The target is UPF0125 protein JSR36_01940, from Pseudomonadota.

Target sequence: MSGAPDKGCTVAYATPGRQFLWPLRLPAGASIGDALAAARAQAGDAGEAVPWDRALVGIFGQVRRRSDGFADGDRIEIYRPLAHDPRERRREQVARARRAGRGG

Starting binder sequence: QEYESAAEYYLAQLAQIFGMSPKEFKKEYPDIWKEMKKSLEEVEKEYPDDEEAMEEKEQDVMVEMSEKVREKRRAQQ

Co-folded model of the target and the binder:
């Protein structure tokens, strides 16, 4: 039940007036995605506004895939989305097209 | 602020990550911007009905472009 040798990281998210930091200990093979999931669980309601699923993430200014690993001591940044994200309009357009295109 | 395209949105986001305005980014890294725009436009054409796949590939482009910016910055130091 106690953890195997592991690695530490900090998941970070900032807005102009607020900063969130989630220090974590995870298994040596954990991915950035695993770290985000653990930080989300730790945050609970405080993390409701954090863009866990669709924001770009990175380490030391390098954008990374959620499937990538990280090194002990890394700071994993969640990059704040900009306002008026055109991908949201794009998702709605695709969803409407799928509903309209459903043939019987 | 409204973005004319997903490419302009991603430009703004990448520029912000590197502490720059979009205008400054285009001036400093014109070849990277050109490659990024082309790649993002190609992704949109490949996945017109699969937004999840499109976004995944767009994120892969961003990983690649951020690597190129970091490489250029190292070469300038």
């Amino acid at each position: 039940m106690s953890g195997a040798p592991d690695k530490g990281c900090t998941v970070a998210y900032a807005t102009p007036g607020r900063q969130f930091l989630w220090p974590l200990r995870l298994p040596a093979g954990a991915s950035i995605g695993d770290a985000l999931a653990a930080a989300r669980a730790q945050a609970g309601d405080a993390g409701e506004a954090v863009p866990w699923d669709r924001a770009l993430v990175g380490i030391f200014g390098q954008v990374r895939r959620r499937s990538d690993g990280f090194a002990d001591g890394d700071r994993i940044e969640i990059y704040r989305p900009l306002a008026h994200d055109p991908r949201e309009r794009r998702r709605e357009q695709v969803a409407r097209a799928r509903r309209a295109g459903r043939g019987g | 602020q409204e973005y004319e395209s997903a490419a302009e949105y991603y430009l703004a986001q990448l520029a912000q990550i590197f502490g720059m305005s979009p205008k400054e980014f285009k001036k400093e890294y014109p070849d990277i911007w050109k490659e990024m725009k082309k790649s993002l436009e190609e992704v949109e054409k490949e996945y017109p009905d699969d937004e999840e796949a499109m976004e995944e590939k767009e994120q892969d482009v961003m990983v690649e472009m951020s690597e190129k910016v970091r490489e250029k910055r190292r070469a300038q130091q």

All structures and outcomes here come from a prediction model, and none has been measured in an experiment.

## Candidate 1

What do Y10R, I17V and Q59F do to the starting design? Binder Y10 hydrogen-bonds and packs with target R87, while I17 rests on target Y79 and Q59 on target L56.

The candidate is less likely to bind, by the model, and is dropped. V17 touches target V63 and Y79, and F59 stays on target L56. R10 puts a positive charge beside target R87, so repulsion is a plausible cause, though untested alone.

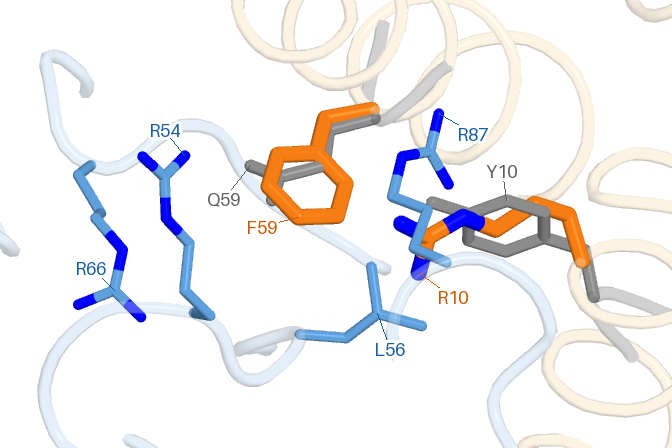
Q59F and Y10R with target R54, L56, R66 and R87; close-ups show old side chains in gray, new ones in orange and target residues in blue. Each close-up shows one of several predicted models, with close polar atoms joined by dashes; the description keeps to bonds found in a majority of the models.

## Candidate 2

How does E2D fare, in a binder loop where E2 only grazes target H84?

It scores about level with the starting design and is not kept. The shorter acid keeps both the charge and the faint contact, so its length seems unimportant here.

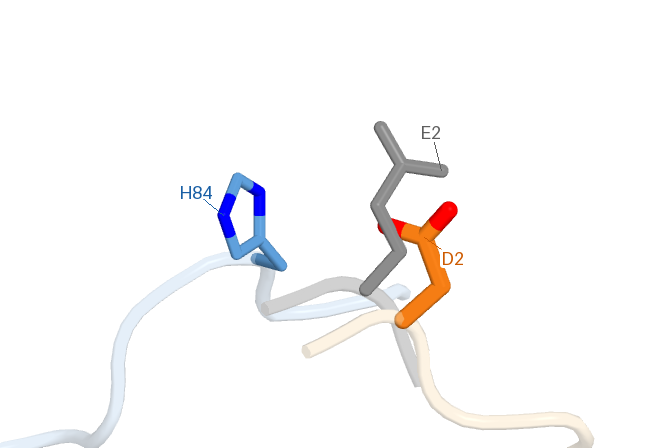
E2D with target H84.

## Candidate 3

What follows from E55K, D60Q and M62I, all in binder helix 4? E55 forms salt bridges with target R54, R87 and R91, D60 pairs with target R65, and M62 packs against target L56.

The trio is predicted to diminish binding greatly. I62 still meets target L56, but the salt bridges vanish and the binder shifts. Removing acids, and adding a lysine among arginines, probably spoils the charge match.

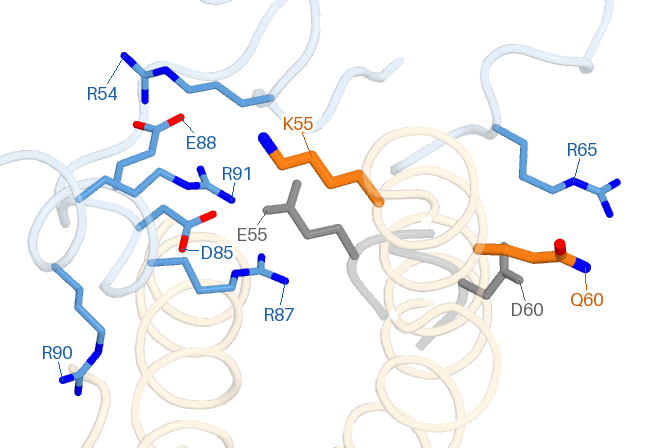
E55K and D60Q with target R54, R65, R87 and R91.

## Candidate 4

What about Q1A, S5V and Q16N? The old residues only brush the target: Q1 at A83 and H84, S5 at P86, and Q16 at R80 and L82.

This candidate scores far below the working design. A1 has no lasting contact, V5 packs on target P86, and N16 on target L82. However, binder Y9 and Y10 lose their hydrogen bonds to target L82 and R87, which may outweigh the new packing.

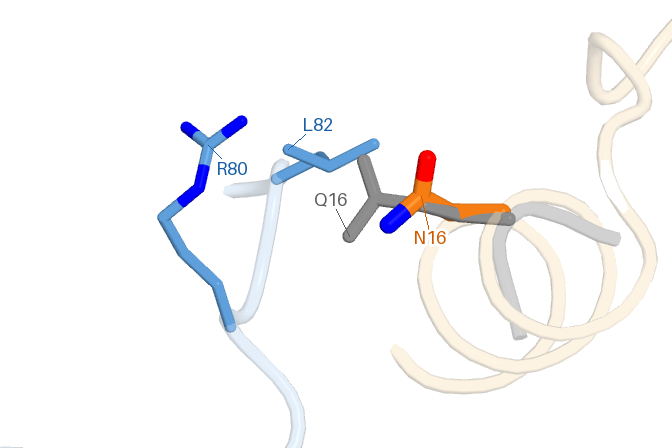
Q16N with target R80 and L82.

## Candidate 5

How do the aromatic changes I17Y, E52Y and E55W play out? Binder I17 lies against target Y79, E52 skims target R91, and E55 pairs with target R54, R87 and R91.

By the model, the result is far less likely to bind. It cannot be placed reliably on the target, so its contacts are unknown. Added bulk and lost negative charge are both possible causes.

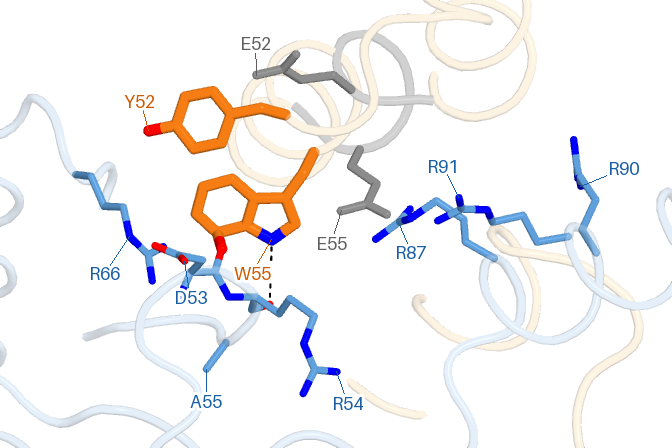
E55W and E52Y with target R54, R87 and R91.

## Candidate 6

What happens with A6D, in binder helix 1, where alanine lightly touches target P86 and R90?

The change is predicted to boost binding, and this becomes the working design. D6 forms a salt bridge with target R90, while binder E44 loses its own. Binder E2 also gains packing on target H84, and Q13 on target L82. The likely benefit is an acid that ties helix 1 directly to the target's arginine-rich helix.

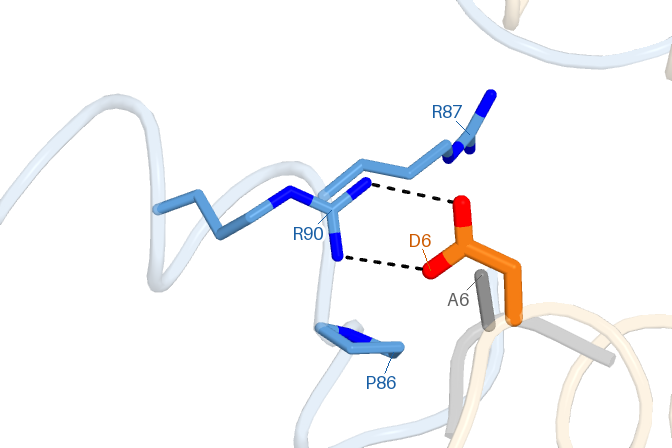
A6D with target P86, R87 and R90.

## Candidate 7

With D6 in place, what does D50G do? Binder D50 sits in the loop before helix 4 and has no lasting target contact.

The candidate scores far below the working design. G50 makes no steady contact either, so direct contacts do not explain this. Neighboring E51 loses its salt bridge with target R90, perhaps because glycine loosens the start of the helix.

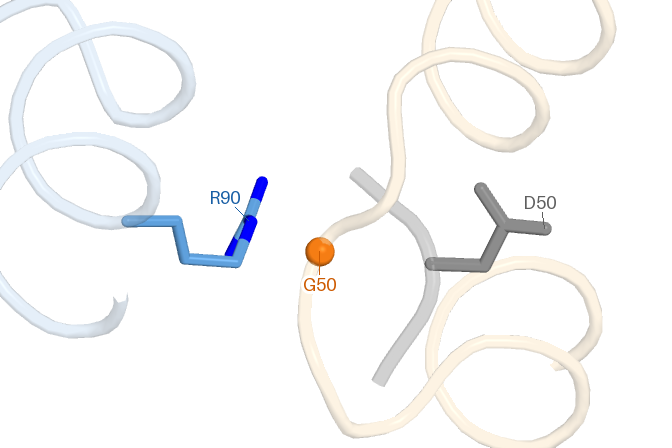
D50G with target R90, the old binder overlaid on the new pose.

## Candidate 8

Where do Y3R, Y10H and V63T lead? Binder Y3 packs on target L82, Y10 hydrogen-bonds to target R87, and binder V63 lies against target V63 and R64.

Together they are predicted to diminish binding sharply. T63 keeps its packing and also reaches target R65, but R3 and H10 hold no steady contact. Losing the tyrosine contacts seems the likelier cause, although the changes are not separated.

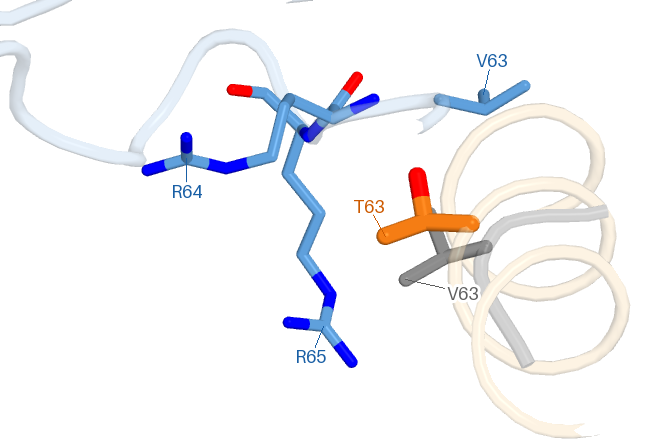
Binder V63T with target V63, R64 and R65.

## Candidate 9

What is the effect of Q13E? Binder Q13 packs on target L56 and L82 and hydrogen-bonds to the backbone of target R80.

The candidate is less likely to bind, by the model. E13 retains only the packing on target L82. Glutamine's amide can donate a hydrogen bond to a backbone carbonyl and charged glutamate cannot, which may explain why an acid fits poorly even on this arginine-rich target.

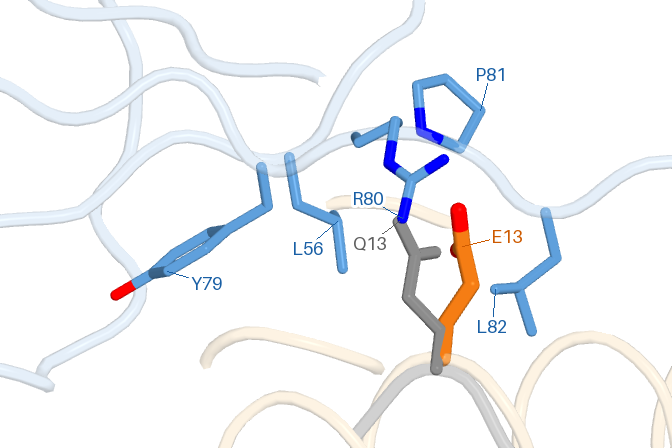
Q13E with target L56, R80 and L82.

## Candidate 10

How does binder helix 4 respond to E55D, D60Y and S66L? E55 now pairs with target R54 and R91, and D60 with target R65. S66 packs on target Q62 and V63 and hydrogen-bonds to the latter's backbone.

The set scores far below the working design, and no dependable pose emerges. D55 has a shorter reach, Y60 has no charge and L66 has no hydroxyl, so any of them could be responsible.

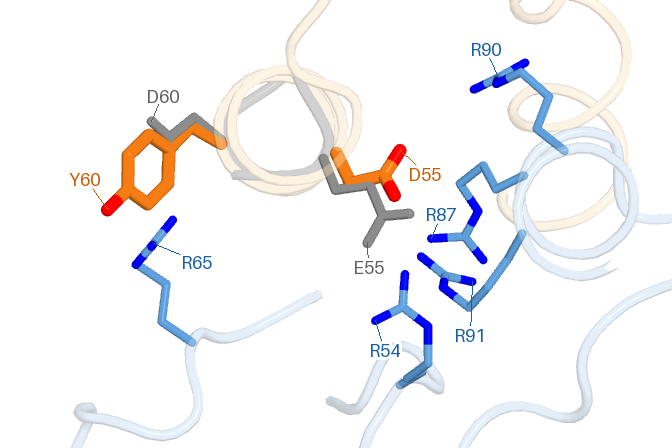
E55D and D60Y, overlaid on the earlier pose, with target R54, R65 and R91.

## Candidate 11

What comes of Y9Q, I17M and Q59W? Binder Y9 hydrogen-bonds to the backbone of target L82 and packs against target L82, D85 and P86. I17 touches target Y79, and Q59 now hydrogen-bonds to target R65.

The model finds binding far less likely and cannot settle on an arrangement. Losing the broad tyrosine ring is a reasonable suspect, but the other changes may contribute.

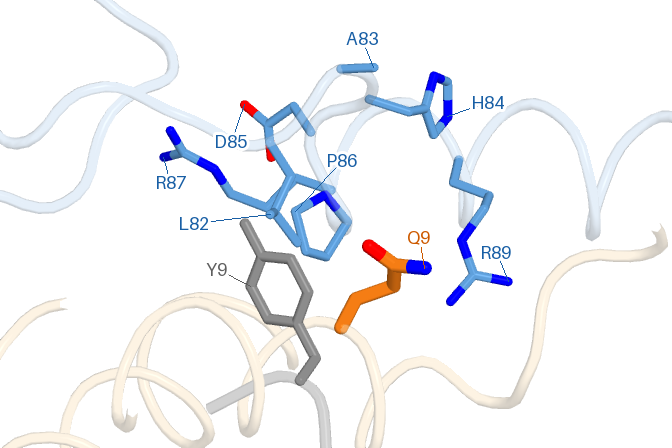
Y9Q with target L82, D85 and P86.

## Candidate 12

What does M62E do, where binder M62 in helix 4 packs against target L56?

This single change is predicted to diminish binding greatly, leaving the binder's position uncertain. Methionine offers the leucine a flexible, nonpolar partner. Glutamate would probably bury a charge against it, at a high cost in lost hydration.

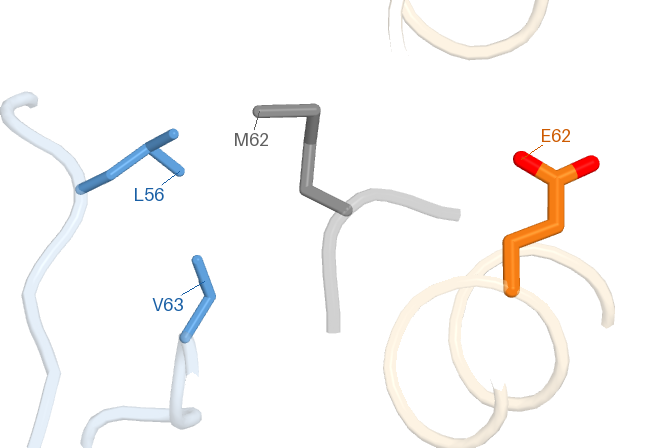
M62E, overlaid on the earlier pose, with target L56 and V63.

## Candidate 13

How do Y10P, E51Q and E55Q fare? Binder Y10 hydrogen-bonds to target R87, E51 pairs with target R90, and E55 with target R54 and R91.

They score far below the working design. P10 only grazes target R87, Q51 packs on target R91, and Q55 keeps faint contacts. Binder E44 and E58 gain salt bridges to target R87, apparently without compensating for the neutralized acids or for proline's likely disruption of helix 1.

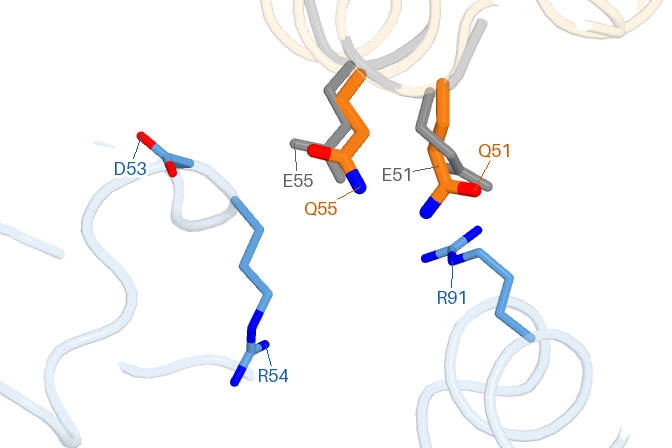
E55Q and E51Q with target D53, R54 and R91, the old binder overlaid on the new pose.

## Candidate 14

What about F18S, in binder helix 1, where F18 just brushes target G61?

The candidate is about as likely to bind as before, by the model, and is not kept. S18 has no lasting contact, and gains and losses elsewhere seem to balance. The ring appears to add little at this interface.

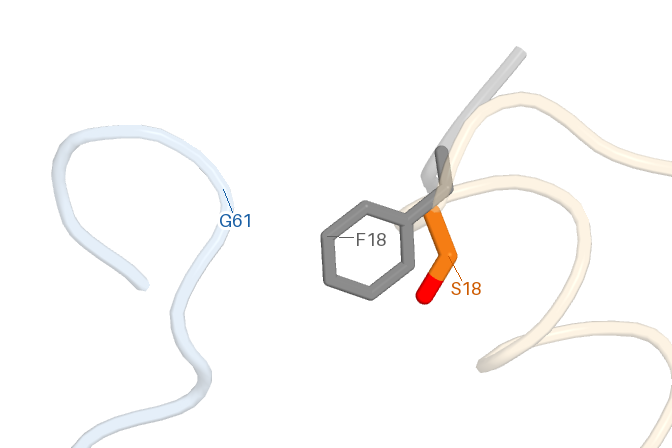
F18S with target G61.

## Candidate 15

What results from Q16I, E55Q and M62Y? Binder Q16 skims target R80 and L82, E55 pairs with target R54 and R91, and M62 rests on target L56.

The combination is predicted to diminish binding steeply. I16 packs on target L82 and Y62 on target L56. Q55 touches target R54 and hydrogen-bonds to the backbone of target D53, but the salt bridges are gone. As in candidate 13, that lost charge is a suspect, though never isolated.

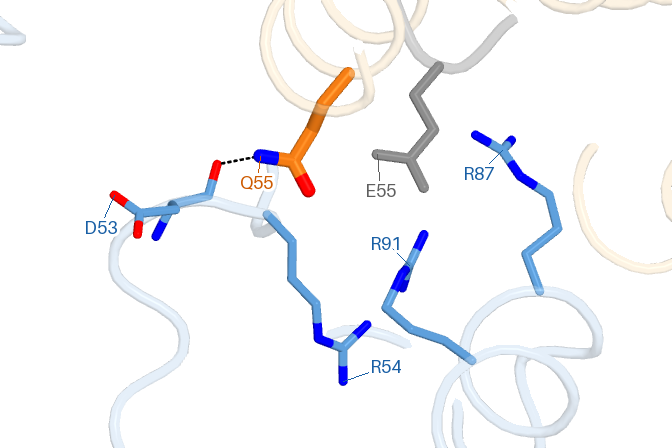
E55Q with target D53, R54, R87 and R91.

## Candidate 16

What do E58Q, Q59L and E67R bring to binder helix 4? E58 now only grazes target R87, Q59 hydrogen-bonds to target R65, and E67 has faint contact with target Q62.

The candidate scores above the working design and replaces it. Q58 remains marginal, L59 packs against target R65, and R67 against target Q62. Leucine may suit the nonpolar stem of the arginine, and neither removed acid was in a salt bridge. The credit cannot be assigned to any one change.

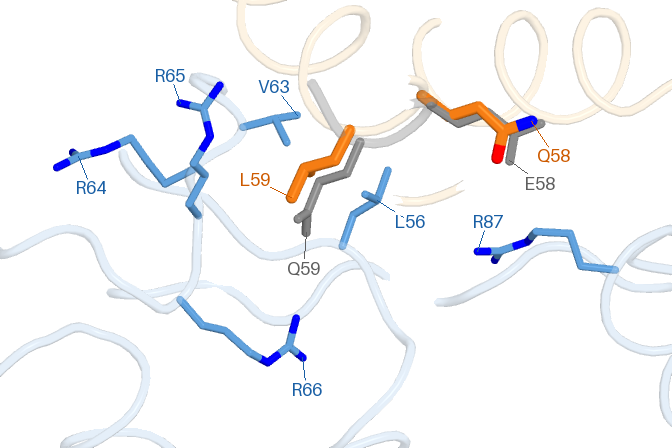
Q59L and E58Q with target R65 and R87.

## What the predictions favor

The best design carries A6D, E58Q, Q59L and E67R. It scores far above the start, and its interface is predicted with confidence.

Final binder sequence: QEYESDAEYYLAQLAQIFGMSPKEFKKEYPDIWKEMKKSLEEVEKEYPDDEEAMEEKQLDVMVEMSRKVREKRRAQQ

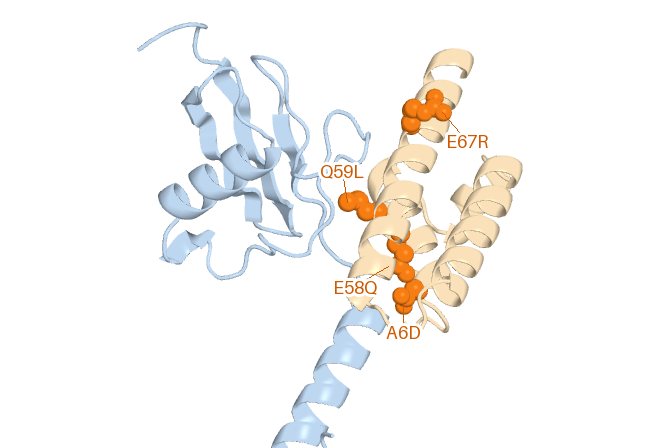
The final complex, with the target pale blue, the binder pale orange and the side chains that differ from the start as orange spheres.

The predictions favor acids placed against the target's arginines: binder D6 and E51 at R90, E55 at R87 and R91, and D60 at R65. Of these, only D6 is tested alone.

In helix 1, they favor tyrosines at binder positions 9 and 10, facing target L82, P86 and R87, and a hydrogen-bond donor such as Q13 for the backbone of target R80. In helix 4, they favor nonpolar M62 against target L56. Binder L59, V63, S66 and R67 cover the target loop from Q62 to R65, with S66 bonding to its backbone.

The clearest things to avoid are glutamate at binder positions 13 and 62 and glycine in place of D50. Combined changes also caution against positive charges facing target R87, proline in helix 1 and replacing E55.